# A nanobody against a corrinoid adenosyltransferase

The surface this nanobody covers is a patch of helices and an adjoining loop on a corrinoid adenosyltransferase from the Microgenomates group. It offers tyrosine rings, aliphatic side chains, exposed backbone and a few charges.

Target sequence: MSIYTRTGDNGTTSLFGGKRVLKSDLLVETYGIIDELSSFLGLLIFYIKNKSDKKDVTAIQKDLYLIMGNLAGARTNLNPLDKRIAQFEKEIDLLENQLPPLSQFVLPQGSIVSIYAHICRTICRRAERNFVRYYNSQKSKQKNFKSILSYFNRLSDYLYIKARQYNKNKKEEMRV

Starting nanobody: EVQLVESGGGLVQAGGSLRLSCVASGITLSGEALAWYRQPPGNERDWVATIMLRFTFPADSVKGRFTVSRDNAKNTLYLQMNSLEPEDTATYYCWDRSHDIWGQGTLVTVSS

Here is the predicted structure of the unmutated complex.
């Protein structure tokens, strides 16, 4: 598959996985996936009934805005990410104590709010993978890489456990 | 050849406004991460504001006072500067992050 479109003349090109990839394309791809995640989080918020959860997901959208700025070269303050990661971990631990333990895989089905939480989770994982691709394409590693990577990783775990919570009735969880 | 040329700098009194322009030739600016930086006299170049796609990111020091925008038809990046303060005195540069290209700069002097 060619990564060249109809332009042909654009700047620096680098190879990735046996094909040529423009470094600005990796940045634009990662940026676009984060924008997509934020948009689907907005849809998730629409279906969330709990006001506290709405506020928490809105805070995630604000975190994603700061990450997007950082990727675009803005000097956004990413210090809140570590605090948010700790908040995710606390909520995950709390919910794991309240939900039945899993010994089998759970299919992403159930209430509409749970389904959208799973969709956001999968988009979050795609954002993480593309962020790693972009980061690895850089000659000079940025200080914020570890915080951003941990943020995406923990956010996907958080969305998973919330999707389980939103399926409070065990009948809604399909096990394999 | 790709070039970025800034204009619109000058002398202005505190509280005043200026609009800077950065015209590109040899590339299309749409879709790029574009930024304004400034270099105060005797200091290092400092980030002012960034635009990428529909998102803008102002530095805290200029938030609410400066607005970055672009006009794709004119292939031009803008910086609208309102409520100018003497601390805003600097040479202002536009930067295309994707191509790592800087303009020559335009001087803004804000008098008290």
């Amino acid at each position: 598959m060619s990564i060249y479109t109809r332009t042909g003349d654009n700047g620096t090109t680098s190879l990735f996985g046996g094909k040529r990839v423009l470094k600005s394309d990796l940045l634009v791809e990662t940026y676009g996936i984060i924008d997509e995640l934020s948009s689907f989080l907005g849809l998730l918020i629409f279906y969330i009934k709990n006001k506290s959860d709405k506020k928490d997901v809105t805070a995630i959208q604000k975190d994603l805005y700061l990450i997007m700025g950082n990727l675009a070269g803005a000097r956004t303050n990413l210090n809140p990410l570590d605090k948010r990661i700790a908040q995710f971990e606390k909520e995950i631990d709390l919910l794991e104590n309240q939900l039945p333990p899993l010994s089998q895989f759970v299919l992403p089905q159930g209430s509409i709010v749970s389904i959208y939480a799973h969709i956001c989770r999968t988009i979050c994982r795609r954002a993480e993978r593309n962020f790693v691709r972009y980061y690895n394409s850089q000659k000079s590693k940025q200080k914020n890489f570890k915080s951003i990577l941990s943020y995406f990783n923990r956010l996907s775990d958080y969305l998973y456990i919330k999707a389980r919570q939103y399926n409070k009735n065990k009948k809604e969880e399909m096990r394999v | 050849e790709v070039q970025l040329v800034e204009s619109g700098g000058g002398l202005v009194q505190a509280g005043g406004s200026l609009r800077l322009s950065c015209v590109a030739s040899g590339i299309t600016l749409s879709g790029e991460a574009l930024a304004w930086y400034r270099q105060p006299p005797g200091n290092e170049r400092d980030w002012v504001a960034t635009i990428m796609l529909r998102f803008t990111f102002p530095a805290d020091s200029v938030k609410g006072r400066f607005t970055v925008s672009r006009d794709n038809a004119k292939n031009t990046l803008y910086l609208q500067m309102n409520s100018l303060e003497p601390e805003d005195t600097a040479t202002y540069y536009c930067w295309d992050r994707s191509h790592d290209i800087w303009g020559q700069g335009t001087l803004v002097t804000v008098s008290s």

All structures and binding effects here come from computation, not measurement. Numbering runs sequentially along each chain, without an antibody scheme. Each candidate makes substitutions in the incumbent, the best binder so far.

## CDR2 and CDR3 around target Ala72

The first candidate combines p.Thr50Ser, p.Met52Gly and p.Arg97Tyr. All three original residues touch target Ala72, the first two from CDR2 and the last from CDR3. The combination is predicted to reduce affinity sharply compared with the incumbent. No reliable pose emerges, and the loss cannot be assigned to any one substitution.

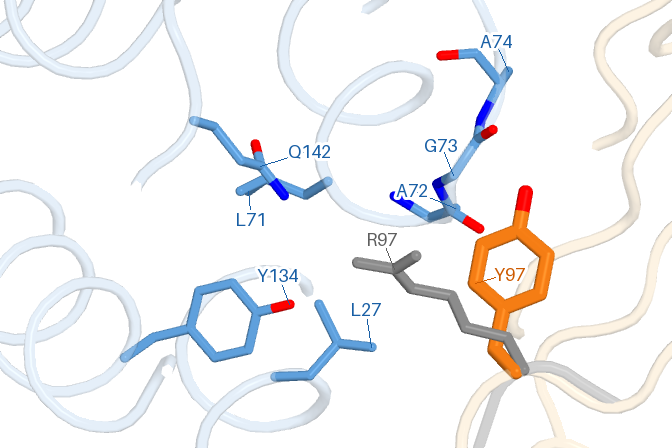
The p.Arg97Tyr substitution is overlaid on the earlier pose, with the old side chain gray, the new one orange, and target residues, including Ala72 and Tyr134, blue. Throughout, dashed lines are the polar contacts of just the one model drawn; the text counts only contacts that most of the models share.

Alone, p.Arg97Ser replaces an arginine that lies against target Ala72 and Gly73 and hydrogen-bonds to Tyr134 and the Leu71 backbone. This mutant is expected to bind far less avidly than the incumbent. It finds no convincing placement, and serine is probably too short to reach those partners.

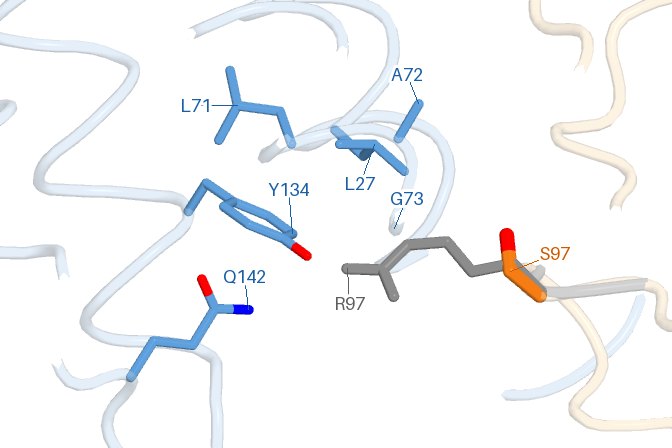
The p.Arg97Ser substitution is overlaid on the earlier pose near target Leu71 and Tyr134.

Binder Met52 rests against target Leu27, Val28, Tyr31 and Ala72. In the model, p.Met52Trp seems to hurt binding. Tryptophan keeps those neighbors and adds Leu71, but contacts elsewhere with target Asp35 and Gly73 lapse, suggesting that its bulk disturbs the surrounding fit.

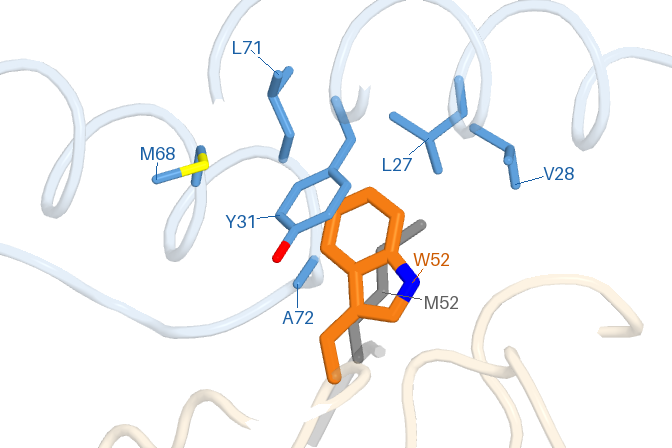
The p.Met52Trp substitution appears among target Leu27, Tyr31 and Leu71.

Next, p.Met52Leu replaces the same methionine in that hydrophobic patch. Computed affinity improves over the incumbent, and leucine is carried forward. It touches target Tyr31, Met68 and Ala72. Since other contacts disappear, the gain may reflect a better-fitting, less flexible side chain.

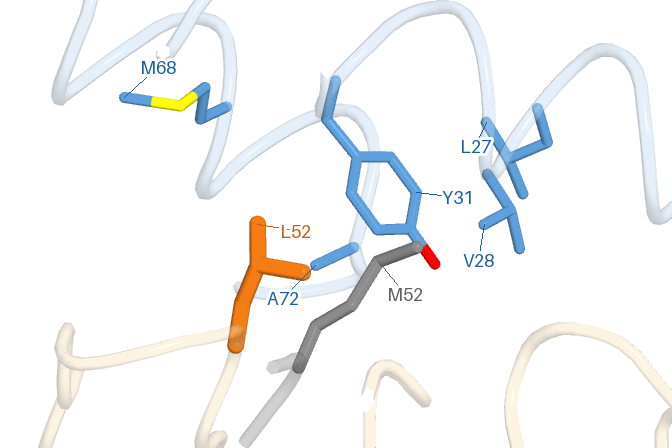
The p.Met52Leu substitution appears beside target Tyr31, Met68 and Ala72.

## The target's Tyr65 helix and its neighbors

The substitutions p.Gly31Leu, p.Phe55Gln and p.Phe57Leu come together. In CDR1, Gly31 grazes target Val28 and Tyr31. In CDR2, Phe55 covers target Tyr65 and Met68, while Phe57 covers Tyr65, Gly69, Ala74 and Thr76. With all three in place, predicted engagement is worse than the incumbent's. The binder shifts, its Leu31 and Gln55 make no lasting contact, and Leu57 only skims the surface. Lost aromatic packing is a plausible cause, though not an isolated one.

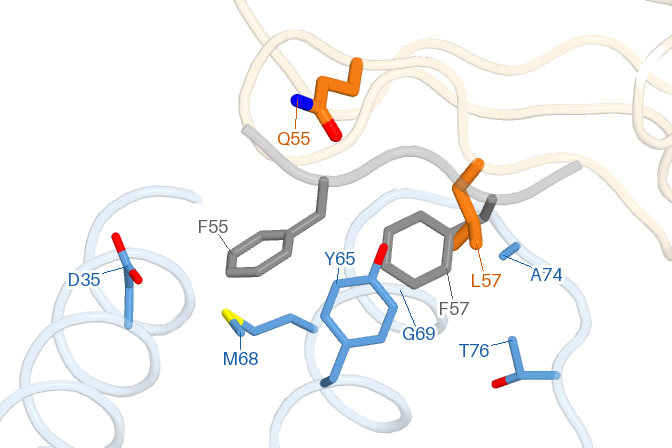
The p.Phe57Leu and p.Phe55Gln substitutions appear with target Tyr65, Met68 and Gly69.

Another candidate combines p.Gly31Asn, p.Phe57Trp and p.Arg97Lys. It replaces the same glycine and Phe57, along with the arginine bonded to target Leu71 and Tyr134. This binder outperforms the incumbent in predicted binding, and all three substitutions are kept. In a shifted pose, Asn31 meets target Val28, and Lys97 retains the bond to target Tyr134. Trp57 spreads over target Tyr31, Tyr65, Met68, Gly69, Ala72 and Ala74, and hydrogen-bonds to the Tyr65 backbone, which a phenyl ring cannot do. Together these may outweigh the lost salt bridge between framework Asp46 and target Arg75.

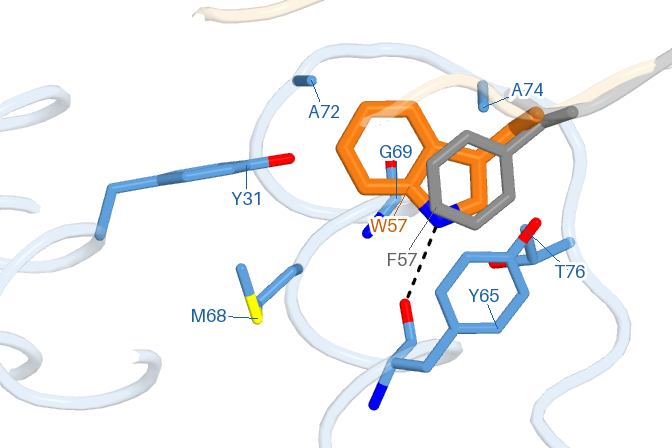
The p.Phe57Trp substitution appears with target Tyr65, Met68 and Gly69.

## Between target Ala72 and Tyr134

In CDR1, Ala33 sits against target Ala72. Compared with the incumbent, p.Ala33Trp is predicted to reduce affinity greatly. No dependable pose results, probably because an indole cannot fit where a methyl group does.

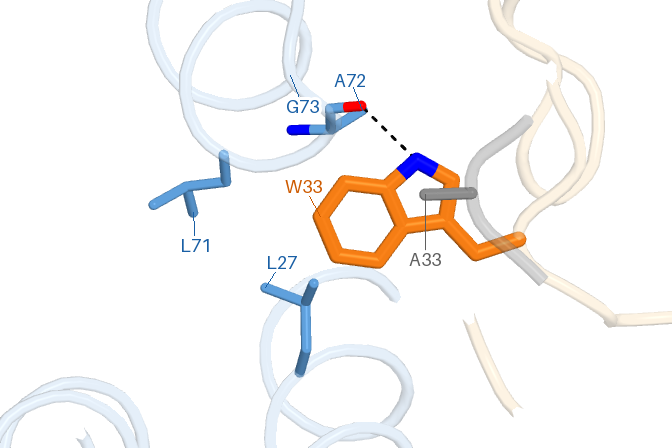
The p.Ala33Trp substitution appears near target Leu27 and Ala72.

Binder Lys97 runs along target Ala72 and Gly73 and bonds to Tyr134. The p.Lys97Val mutant is expected to bind less avidly than the incumbent. Valine keeps only the Ala72 contact, and binder Arg54 loses its salt bridge to target Asp35. As with serine, insufficient reach is a likely explanation.

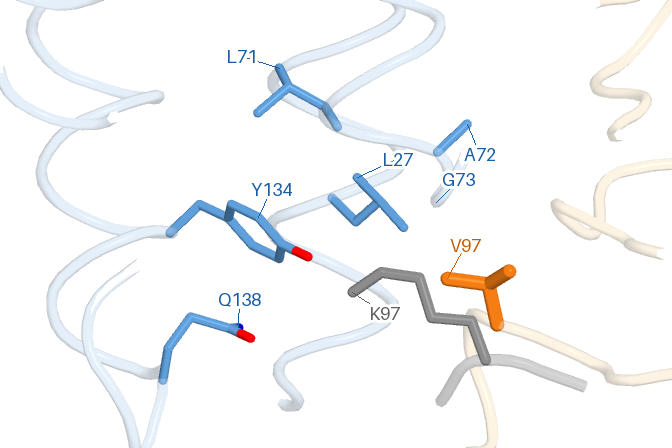
The p.Lys97Val substitution appears with target Ala72, Gly73 and Tyr134.

Back at the alanine facing target Ala72, p.Ala33Arg seems to hurt modelled binding badly. Arginine touches target Leu27 and Ala72 and bonds to Tyr134, while binder Lys97 loses both Ala72 and Tyr134. The new contacts apparently come at a neighbor's expense.

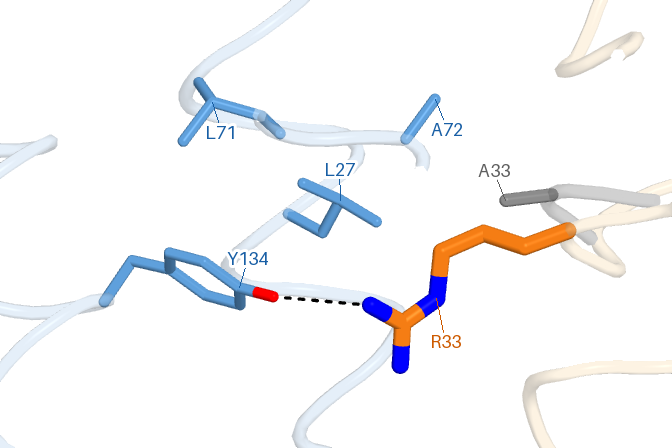
The p.Ala33Arg substitution appears with target Leu27, Ala72 and Tyr134.

## The target's Tyr31 helix and its rim

The next candidate joins p.Thr50Ile, p.Arg54Ile and p.Ser98Arg. Binder Thr50 touches target Ala72 and Ala74, Arg54 pairs with target Asp35, and Ser98 in CDR3 brushes target Ser24. Computed affinity declines relative to the incumbent. Ile50 adds target Gly73 and Arg98 pairs with target Asp25, but Ile54 disengages. The pose also shifts, drawing binder Leu52 off target Leu27 and Ala72. New charge pairing may not repay the lost central packing.

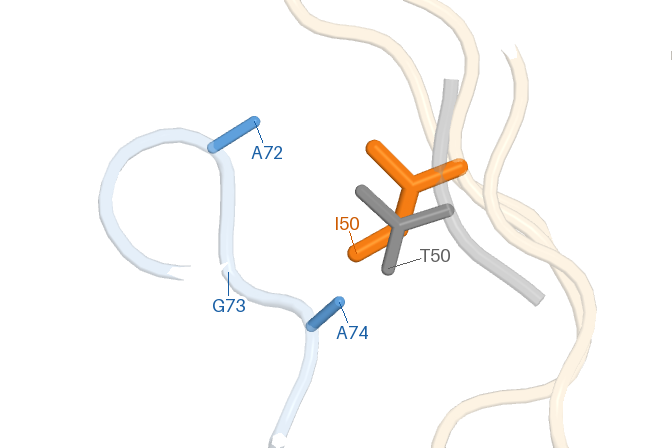
The p.Thr50Ile substitution appears beside target Ala72, Gly73 and Ala74.

Binder Phe55 now leans on target Asp35 and Met68. With p.Phe55Ser in place, the target is predicted to be engaged far better than by the incumbent, and serine is carried forward. It nestles against target Tyr31 and hydrogen-bonds to it, although binder Trp57 loses that tyrosine and Arg54 loses its salt bridge. A small hydroxyl probably suits this partly polar spot better than a hydrophobic ring beside a carboxylate.

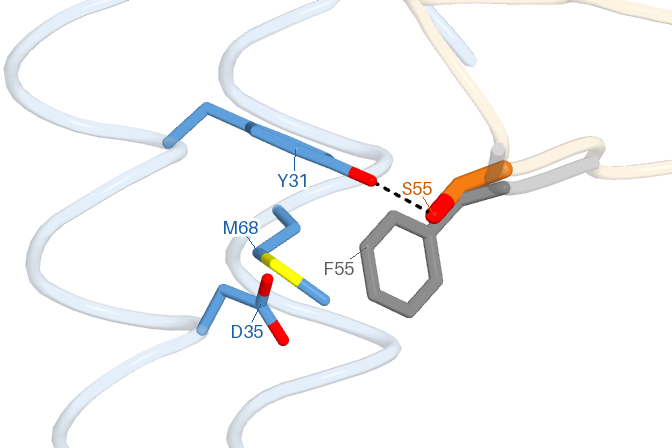
The p.Phe55Ser substitution appears with target Tyr31, Asp35 and Met68.

Binder Leu52 lies against target Leu27, Tyr31 and Ala72. The candidate carrying p.Leu52Glu falls far below the incumbent in predicted binding. It has no credible pose, consistent with the cost of burying a charge among hydrophobic groups.

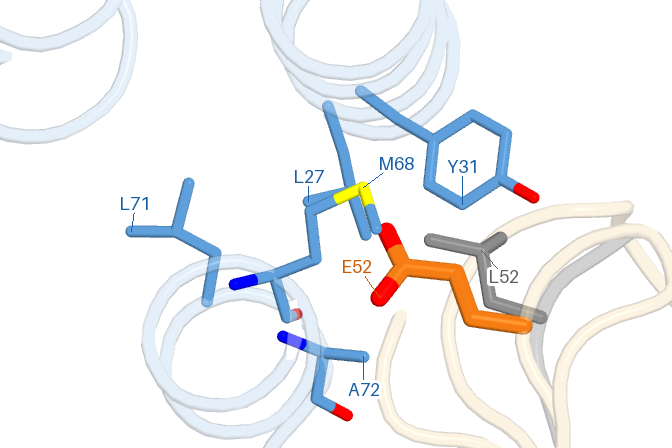
The p.Leu52Glu substitution is overlaid on the earlier pose near target Leu27, Tyr31 and Ala72.

Binder Asn31 touches target Val28. Compared with the incumbent, p.Asn31Glu is predicted to roughly preserve affinity, and asparagine stays. Glutamate only brushes target Ser24 and Val28, so its charge can probably remain solvated at this edge.

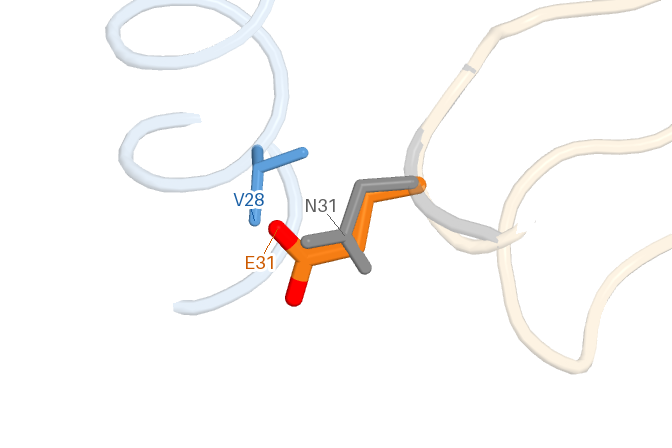
The p.Asn31Glu substitution appears near target Val28, with the old binder overlaid on the new pose.

The substitution p.Leu52Ile exchanges the leucine on target Leu27, Tyr31 and Ala72 for its isomer. This mutant is expected to bind far less avidly than the incumbent. The pose shifts, Ile52 contacts target Val28 and Tyr31, and both it and binder Ala33 leave target Ala72. Branching closer to the backbone seems a poor fit here.

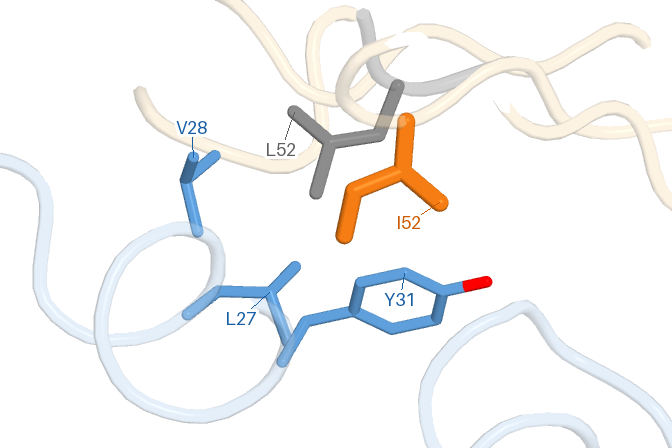
The p.Leu52Ile substitution appears near target Leu27, Val28 and Tyr31, with the old binder overlaid on the new pose.

## From target Gly69 into the loop

The substitutions p.Trp57Phe, p.Lys97Trp and p.Ser98Gln are made together. Binder Trp57 spans the target from Tyr65 to Thr76, Lys97 touches target Ala72 and Gly73, and Ser98 grazes target Lys23. The combination seems to hurt computed binding severely. No trustworthy pose is available to explain the loss, and the three effects cannot be separated.

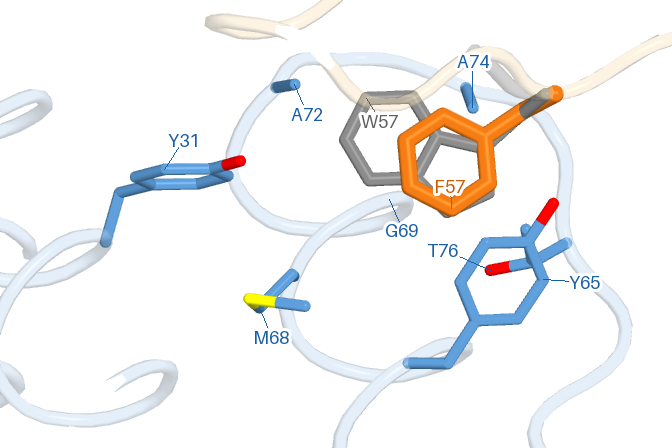
The p.Trp57Phe substitution is overlaid on the earlier pose near target Tyr65, Gly69 and Ala74.

By itself, p.Trp57Met replaces the indole that covers that stretch and bonds to the target's Tyr65 backbone. Computed affinity declines steeply relative to the incumbent. Methionine reaches only target Tyr65 and Gly69 and makes no hydrogen bond, suggesting that a flexible chain cannot stand in for a broad ring.

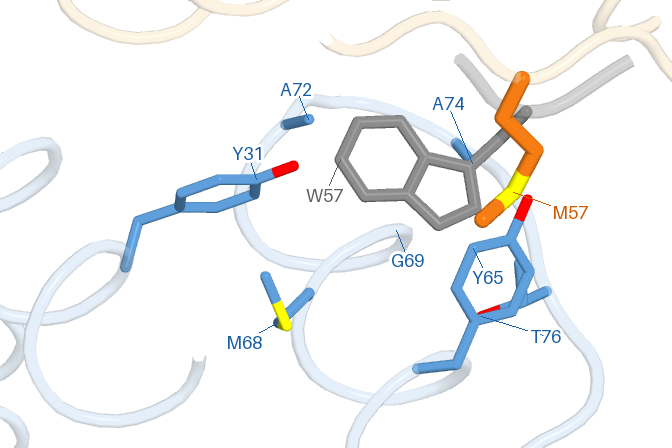
The p.Trp57Met substitution appears with target Tyr65, Met68 and Gly69.

Binder Thr50 rests on target Ala72 and Ala74. With p.Thr50Pro in place, predicted engagement is far worse than the incumbent's. Proline keeps both contacts and adds Gly73, but binder Leu52 leaves target Leu27 and Ala72. Its constrained backbone and missing amide hydrogen may distort the start of CDR2.

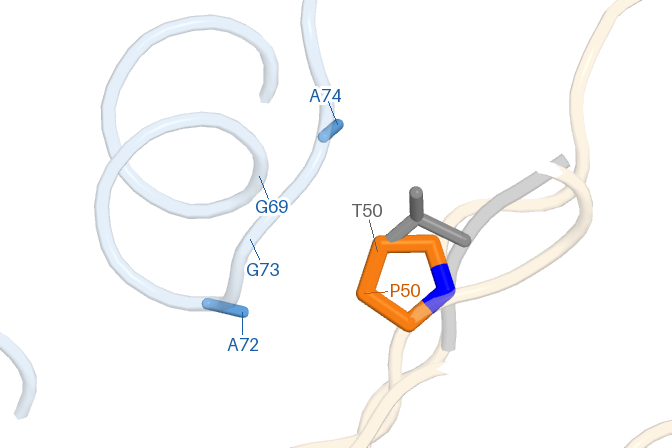
The p.Thr50Pro substitution appears beside target Ala72, Gly73 and Ala74.

## The interface as a whole

The best design carries p.Gly31Asn, p.Met52Leu, p.Phe55Ser, p.Phe57Trp and p.Arg97Lys. It is predicted to bind far better than the starting nanobody, through a confidently modelled interface.

Final nanobody: EVQLVESGGGLVQAGGSLRLSCVASGITLSNEALAWYRQPPGNERDWVATILLRSTWPADSVKGRFTVSRDNAKNTLYLQMNSLEPEDTATYYCWDKSHDIWGQGTLVTVSS

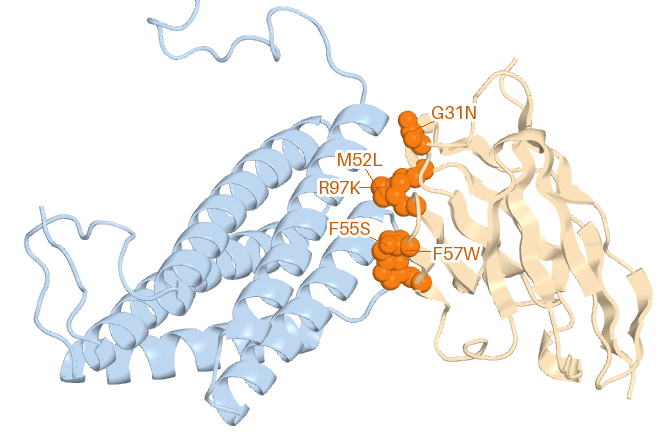
The final complex has the target in pale blue and the binder in pale orange, with the substituted side chains as orange spheres.

The predictions favor an interface carried mainly by CDR2. Tryptophan at 57 covers the target's helix-to-loop junction and bonds to its Tyr65 backbone. Leucine at 52 fits among target Leu27, Tyr31 and Ala72, and a small hydroxyl side chain at 55 bonds to that Tyr31. Around target Ala72, they favor a small alanine at binder position 33, threonine at 50 and a long basic residue at 97, although the final lysine no longer bonds to target Tyr134. Framework Trp47 adds packing against target Ala74 and Arg75, while binder position 31 appears tolerant.

The same predictions argue against bulk at 33, proline at 50, methionine at 57, short side chains at 97, and negative charge, a large ring or beta-branching at 52. On this surface, an added contact appears to be worth little if it displaces the packing around target Ala72.